The target is a bacterial protein with a type-4 EIIB domain, a component of the phosphotransferase system for sugar uptake.

Target sequence: MINGIKLVRIDFRLIHGQVVTKWSNTISAEKIVVVNDQLSKDEFMADIYVMAAPPGIAVEVLSKADFVKKAEAGSYSTGNVLVLFKNIEDAKTVAEMGIKFRQVQVGGLGSGGGKQSVVKGISIDVNDAQNLSVIQATGAEVTFQVTPEEPKLSLDKAIKKVGV

Starting binder, 79 residues: GLEDYVEILEAMGMQQGGADNPELQKAIEELEVAAEAGDAKKVAKIFNDALDNMKKDHPKFVKFARKKALQRPEYRASQ

Predicted structure:
Amino acid sequence: MINGIKLVRIDFRLIHGQVVTKWSNTISAEKIVVVNDQLSKDEFMADIYVMAAPPGIAVEVLSKADFVKKAEAGSYSTGNVLVLFKNIEDAKTVAEMGIKFRQVQVGGLGSGGGKQSVVKGISIDVNDAQNLSVIQATGAEVTFQVTPEEPKLSLDKAIKKVGV
Amino acid sequence: GLEDYVEILEAMGMQQGGADNPELQKAIEELEVAAEAGDAKKVAKIFNDALDNMKKDHPKFVKFARKKALQRPEYRASQ
């Protein structure tokens, strides 16, 4: 169903320019799929993301429902696809709709009071950890990593830091 | 809002093909500060300067980004 999805990343900036390009290169990406209901209806920003596509890479902007429909139809069964979510809740919802991600990488979350640092550049609270644990329970390996050059941290180790 | 201009410059970063661009990254950081401060004139200056710097290498994206930005009332007001 989704063997072509090589990286699923959560980043509150979605297209974090050079960082997303670095991750795209690590998987030899052919397609970047941005999954966000609001952005899929925002023709202005969706057009910007599609036009920003680097040579050799297609960019799609889809709602959660349309992404699930395309995944179930086998659109991501082959190839090298990078999937981007803006937040944990959207990735969790898609996983709860039956998409069995092999891995989910947390690359950036919005700031907020009461969050604790798990790696440089990423902080979580108890609620974030609980939602990521739901995703991991569907079979996904959940990790934290900002850039390919920086350290990776597993969800299990991050949970120990937050005390969940 | 003014944060859209930050997102446009972040998207332009994908045009770099994975190469570091310290000048673009600096422009994005300065734009974030100006947008957070609500300084629409400074946002417009930083944004347009960044697009001008990229125009030679990425003329289609720059033309598209300016055209789309003009469709937003907050951008027009800051010109």

The site has two sides. The target's Phe44, Met45, Ile48, Tyr49, Met51 and Ala52 form a hydrophobic helical surface, while its Arg13, His16, Gln18 and Lys22 offer more polar chemistry. Each step makes substitutions in the best binder so far, called the reference. All structures and binding outcomes are computed rather than measured, and may be mistaken.

Problem: The binder's loop residue Gly17 lightly touches target Thr21 and Asn25, and its Gly18 grazes target Thr21 and Lys22. What do Gly17→Thr and Gly18→Leu do?

Solution: The variant ranks about the same, so the reference stays. The threonine finds no steady partner and the leucine only brushes target Gln18, so the added side chains seem to contribute little.

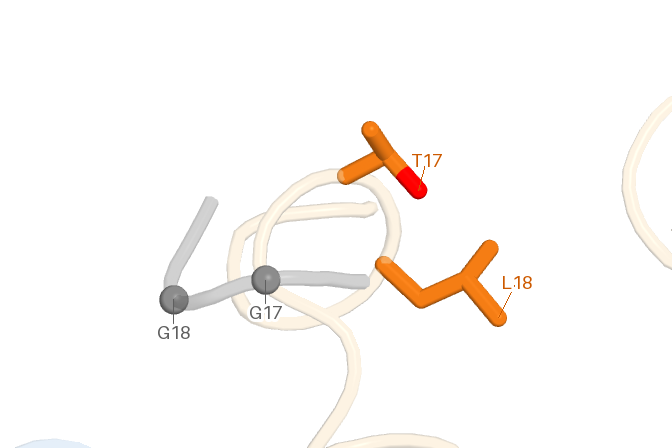
Gly17→Thr and Gly18→Leu, with the old binder overlaid on the new pose: old side chains are gray, new ones orange and target residues blue, though none is near enough to appear here. Each close-up shows one of several predicted models, with close polar atoms joined by dashes; some don't hold up in repeat predictions, and the text doesn't count them.

Problem: Binder Gln15 rests on target Ala52 and hydrogen-bonds to the backbone there and at Ala53, while binder Asn21 skims target Gln18. How do Gln15→Phe and Asn21→Arg fare?

Solution: The pair is predicted to bind worse and is dropped. The binder cannot be placed reliably. Phenylalanine cannot make glutamine's side-chain hydrogen bonds, a plausible cost, though the arginine may also matter.

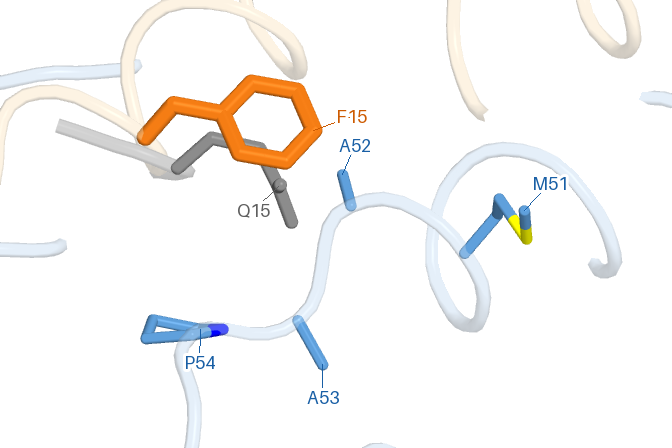
Gln15→Phe beside target Met51, Ala52, Ala53 and Pro54.

Problem: Binder Glu7 grazes target Met45 and Tyr49, and binder Arg72 lies against target Phe44. What follows from Glu7→Leu with Arg72→Ile?

Solution: This step ranks worse, leaving the reference in place. With no dependable model of the complex, contacts cannot explain why. Adding hydrophobic residues near a hydrophobic patch is apparently not enough.

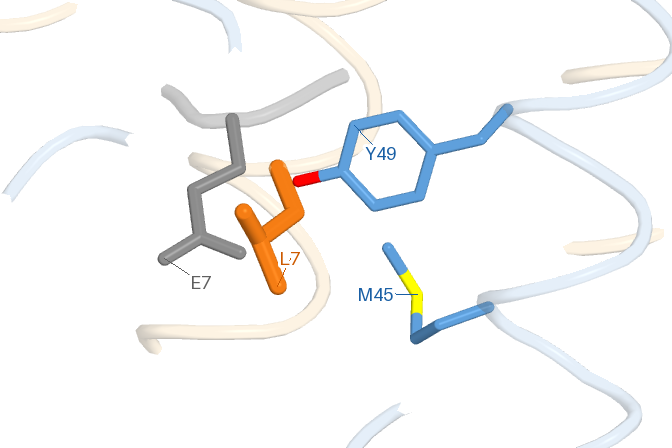
Glu7→Leu with target Met45 and Tyr49.

Problem: Binder Ala11, in the first helix, sits against target Tyr49, and binder Gly18 brushes target Thr21 and Lys22. What about Ala11→Phe with Gly18→Leu?

Solution: Predicted binding is far worse, and neither is kept. No convincing binding mode emerges. Since Leu18 is tolerated in the first step, suspicion falls on the phenylalanine, probably too large for the space alanine fills.

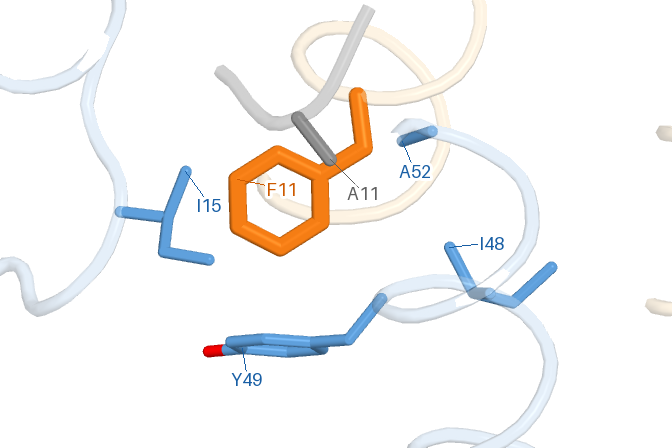
Ala11→Phe among target Ile15, Ile48, Tyr49 and Ala52.

Problem: Binder Glu10 forms a salt bridge with target Arg13, leans on target His16 and hydrogen-bonds to the backbone of target Gly17. What does Glu10→Gln change?

Solution: The ranking hardly moves, and the reference stands. Glutamine keeps only faint contact with target Ile15, His16 and Gly17. The lost bonds may be worth less than they look, perhaps because burying a charge also costs favorable contact with water.

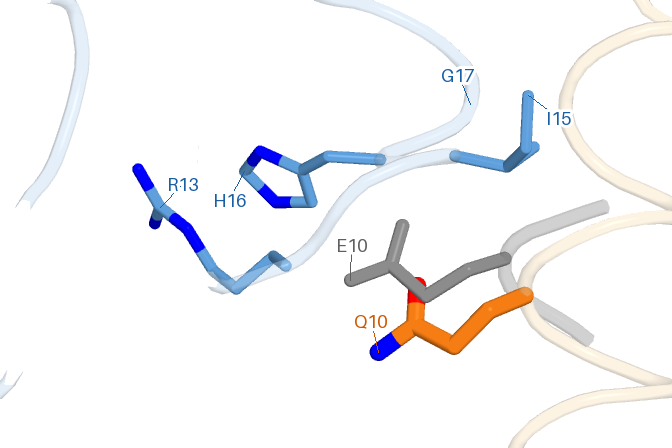
Glu10→Gln near target Arg13, Ile15, His16 and Gly17.

Problem: Binder Lys68, in the fourth helix, and Arg72, in the following loop, both rest on target Phe44, and the lysine forms a salt bridge with target Asp47. How do Lys68→His and Arg72→Tyr compare?

Solution: They rank about level with the reference and are not adopted. Histidine keeps the Phe44 contact without the salt bridge, and tyrosine just reaches target Met45. Binder Gln71 gains contact with Phe44 as binder Ile8 loses it, so gains and losses may cancel.

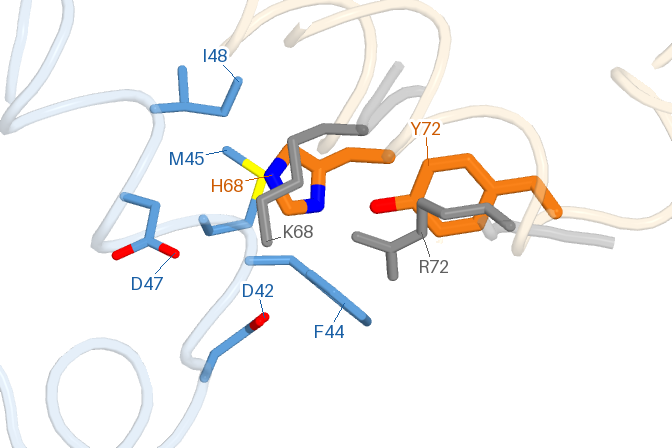
Lys68→His and Arg72→Tyr with target Asp42, Phe44, Met45, Asp47 and Ile48.

Problem: Binder Ala50, in the third helix, has no lasting contact with the target. What is the effect of Ala50→Leu?

Solution: It ranks far worse and is discarded. The binder's placement becomes uncertain, and interface contacts offer no explanation. The larger side chain may disturb how the binder's own helices fit together.

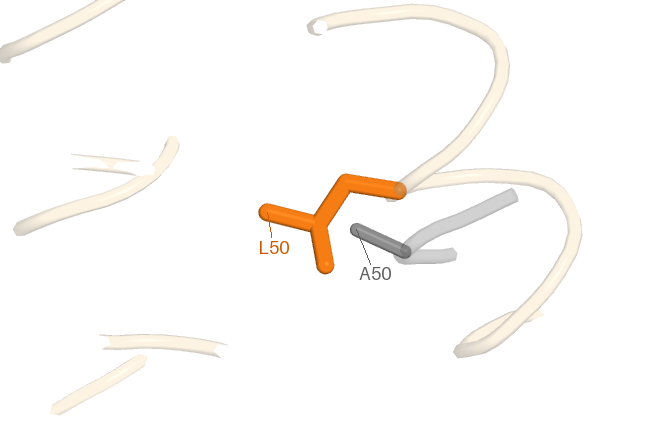
Ala50→Leu, with no target residue close enough to draw.

Problem: Binder Glu10 engages target Arg13, His16 and Gly17, while binder Met14 nestles against target Ile15, Ala52 and Pro54. What happens with Glu10→Ile and Met14→Val?

Solution: The variant is predicted to bind far worse, so the reference holds. No trustworthy complex results. Valine probably lacks methionine's reach, and both new residues branch near the backbone, which suits helices poorly. Their effects cannot be separated.

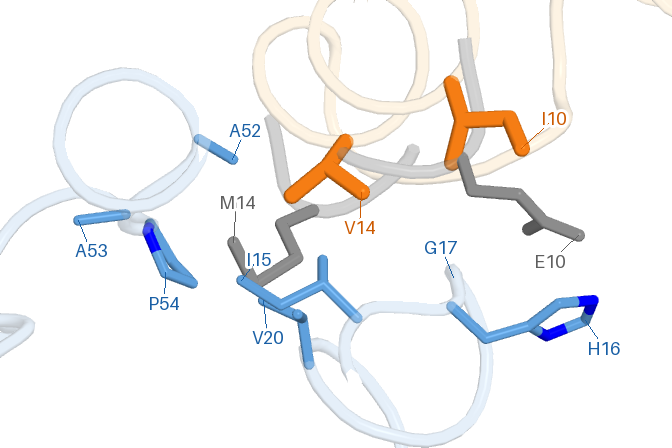
Glu10→Ile and Met14→Val with target Ile15, His16, Gly17, Val20, Ala52, Ala53 and Pro54.

Problem: Binder Met12, in the first helix, has no steady target partner, and binder Arg72 lies on target Phe44. Where do Met12→Gly and Arg72→Tyr lead?

Solution: The pair ranks better and becomes the reference. Tyrosine sits against Phe44, and glycine grazes target Ala52. Binder Gln16 and Asn21 now engage target Gln18, though binder Ala19 lets go of it and binder Phe61 leaves target Met51. Aromatic packing may help, as may a resettled first helix, but neither substitution is tested alone, and Tyr72 brings no net gain alongside His68.

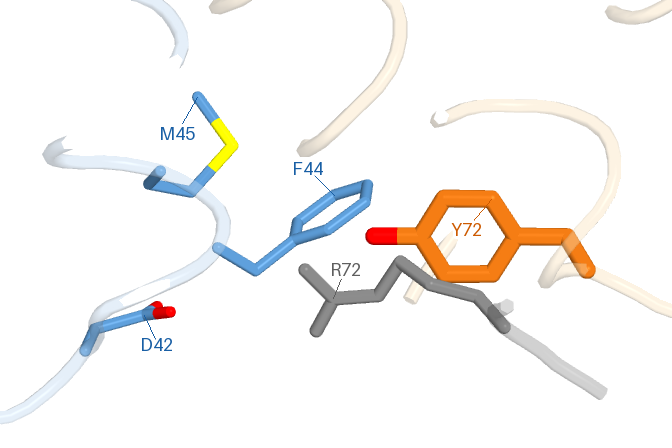
Arg72→Tyr beside target Asp42, Phe44 and Met45.

Problem: Binder Ala65, in the fourth helix, lightly touches target Ile48. What does Ala65→Thr do?

Solution: It is predicted to bind better and is carried forward. Threonine still only skims Ile48, so direct contact explains little. Binder Phe61 regains target Met51 while binder Glu10 loses a hydrogen bond to target Gly17, suggesting a subtle adjustment in fit.

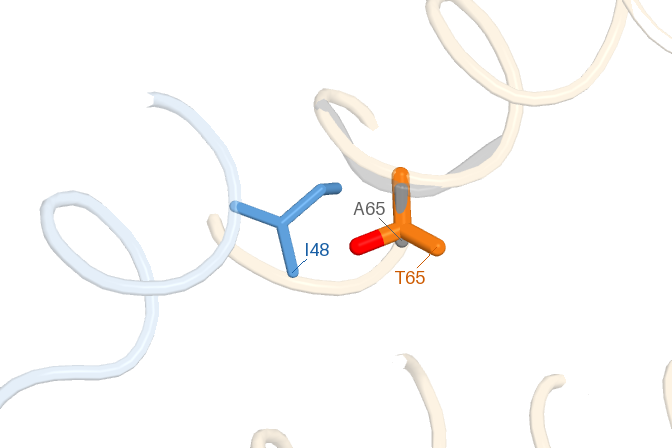
Ala65→Thr next to target Ile48.

Problem: Binder Ile8 fits against target Phe44, Met45 and Ile48, and binder Leu24, in the second helix, brushes target Gln18. How do Ile8→Trp and Leu24→Gln fare?

Solution: They rank far worse and are set aside. The modelled arrangement is unreliable. Tryptophan may overcrowd the hydrophobic patch, or the polar glutamine may weaken the binder's own packing.

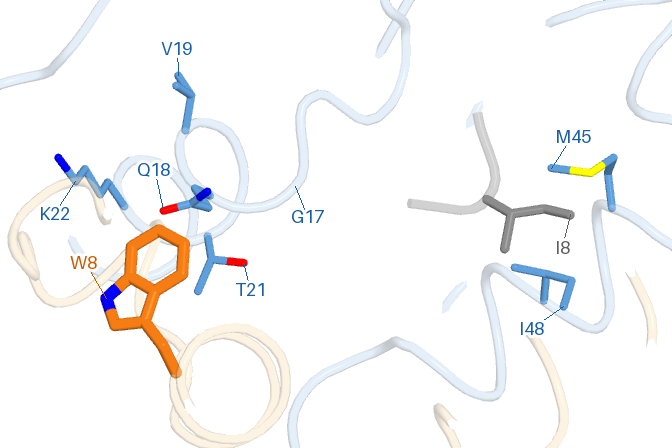
Ile8→Trp, overlaid on the earlier design's pose, with target Gly17, Gln18, Val19, Thr21, Lys22, Met45 and Ile48.

Problem: Binder Gly13 grazes target Gly17 and Gln18, while binder Gly18 skims target Gln18, Thr21, Lys22 and Asn25. What comes of Gly13→Ala with Gly18→Val?

Solution: Far worse predicted binding means both glycines stay. The binder shifts, and neither new residue holds a target contact. Its Ile8 leaves target Met45 and its Ala11 leaves target Tyr49, while its Glu7 picks up target Arg13 and Tyr49. Since position 18 has tolerated leucine, crowding at 13 or valine's restricted backbone may be responsible.

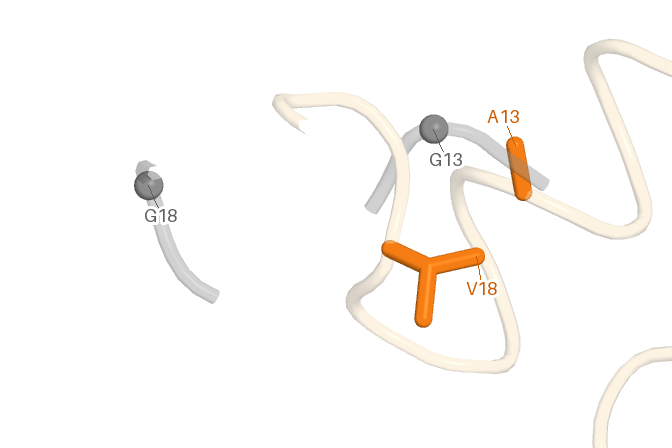
Gly13→Ala and Gly18→Val, with the old binder overlaid on the new pose and no target residue within drawing range.

Problem: Binder Gln16 rests on target Gln18, which binder Leu24 only brushes. What do Gln16→Tyr and Leu24→Met bring?

Solution: This design ranks better and takes over as the reference. Both residues contact Gln18 much as before, but new hydrogen bonds join binder Gln25 to target Gln18 and the backbone of binder Gly18 to target Lys22. Together, the substitutions may seat this region better on the polar side.

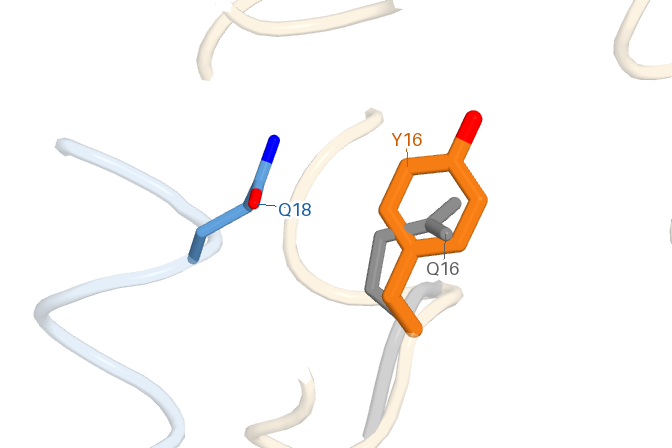
Gln16→Tyr with target Gln18.

Problem: Binder Met14 now contacts target Ile15, Gly17, Ala52, Ala53 and Pro54, and binder Gln71 lies on target Phe44. What about Met14→Gln with Gln71→Lys?

Solution: The combination is predicted to bind far worse and is rejected. Lysine keeps Phe44 and adds a salt bridge to target Asp42, but binder Asp4 comes close to that same negative charge. The new glutamine has no steady contact, so lost hydrophobic packing is a likely cause.

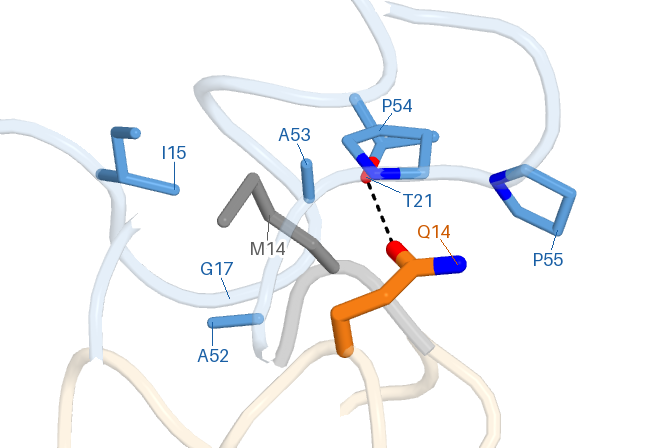
Met14→Gln with target Ile15, Gly17, Thr21, Ala52, Ala53, Pro54 and Pro55.

Problem: Binder Met14 occupies that same pocket, and binder Glu32, in the second helix, forms a salt bridge with target Arg13. How does Met14→Gln fare with Glu32→Tyr?

Solution: It ranks far worse, and the reference is unchanged. Glutamine hydrogen-bonds to the backbone of target Gly17 but lacks methionine's packing, and tyrosine scarcely reaches Arg13. Either loss could matter, though every variant replacing Met14 ranks far worse.

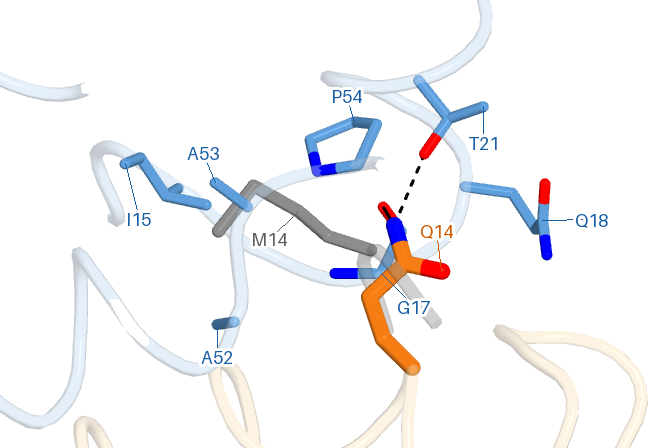
Met14→Gln with target Ile15, Gly17, Gln18, Thr21, Ala52, Ala53 and Pro54.

The best design carries Met12→Gly, Gln16→Tyr, Leu24→Met, Ala65→Thr and Arg72→Tyr. It ranks far better than the start, and its interface is predicted with confidence.

Final sequence: GLEDYVEILEAGGMQYGGADNPEMQKAIEELEVAAEAGDAKKVAKIFNDALDNMKKDHPKFVKFTRKKALQYPEYRASQ

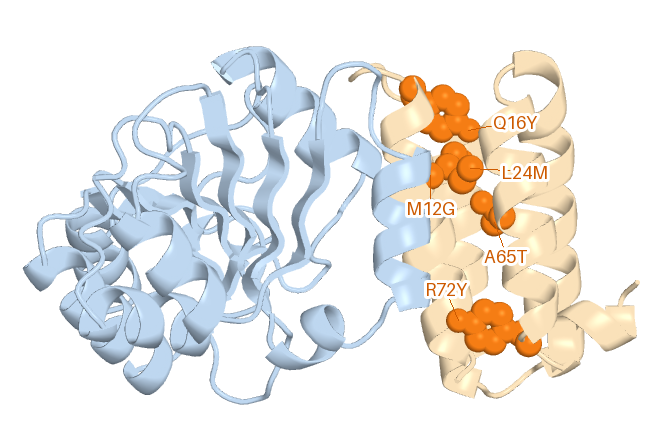
The final complex, with the target pale blue, the binder pale orange and side chains that differ from the start as orange spheres.

The predictions favor a binder that covers the target's hydrophobic helix with well-fitted side chains. In the binder's first helix, that means a medium-sized aliphatic at 8, a small residue at 11 and a long, flexible methionine at 14. The binder's Phe61, Phe64, Lys68, Gln71 and Tyr72 extend the cover, with the lysine pairing with target Asp47. Threonine at 65 is the only gain shown by a lone substitution.

On the polar side, the favored binder places Tyr16, Asn21 and Gln25 around target Gln18, and offers the backbone of its loop glycines to target Lys22 and Asn25. Its Gln15 bonds to the backbone of target Ala52. Its Asp20 pairs with target Lys22, and its Glu10 and Glu32 with target Arg13, although the charge at 10 appears dispensable.

The predictions argue against leucine at binder position 50, even though that position lies off the interface. More tentatively, because these substitutions come in pairs, they discourage large aromatics at 8, 11 and 15, replacing the glycines at 13 and 18 together, and above all a short or polar residue at 14.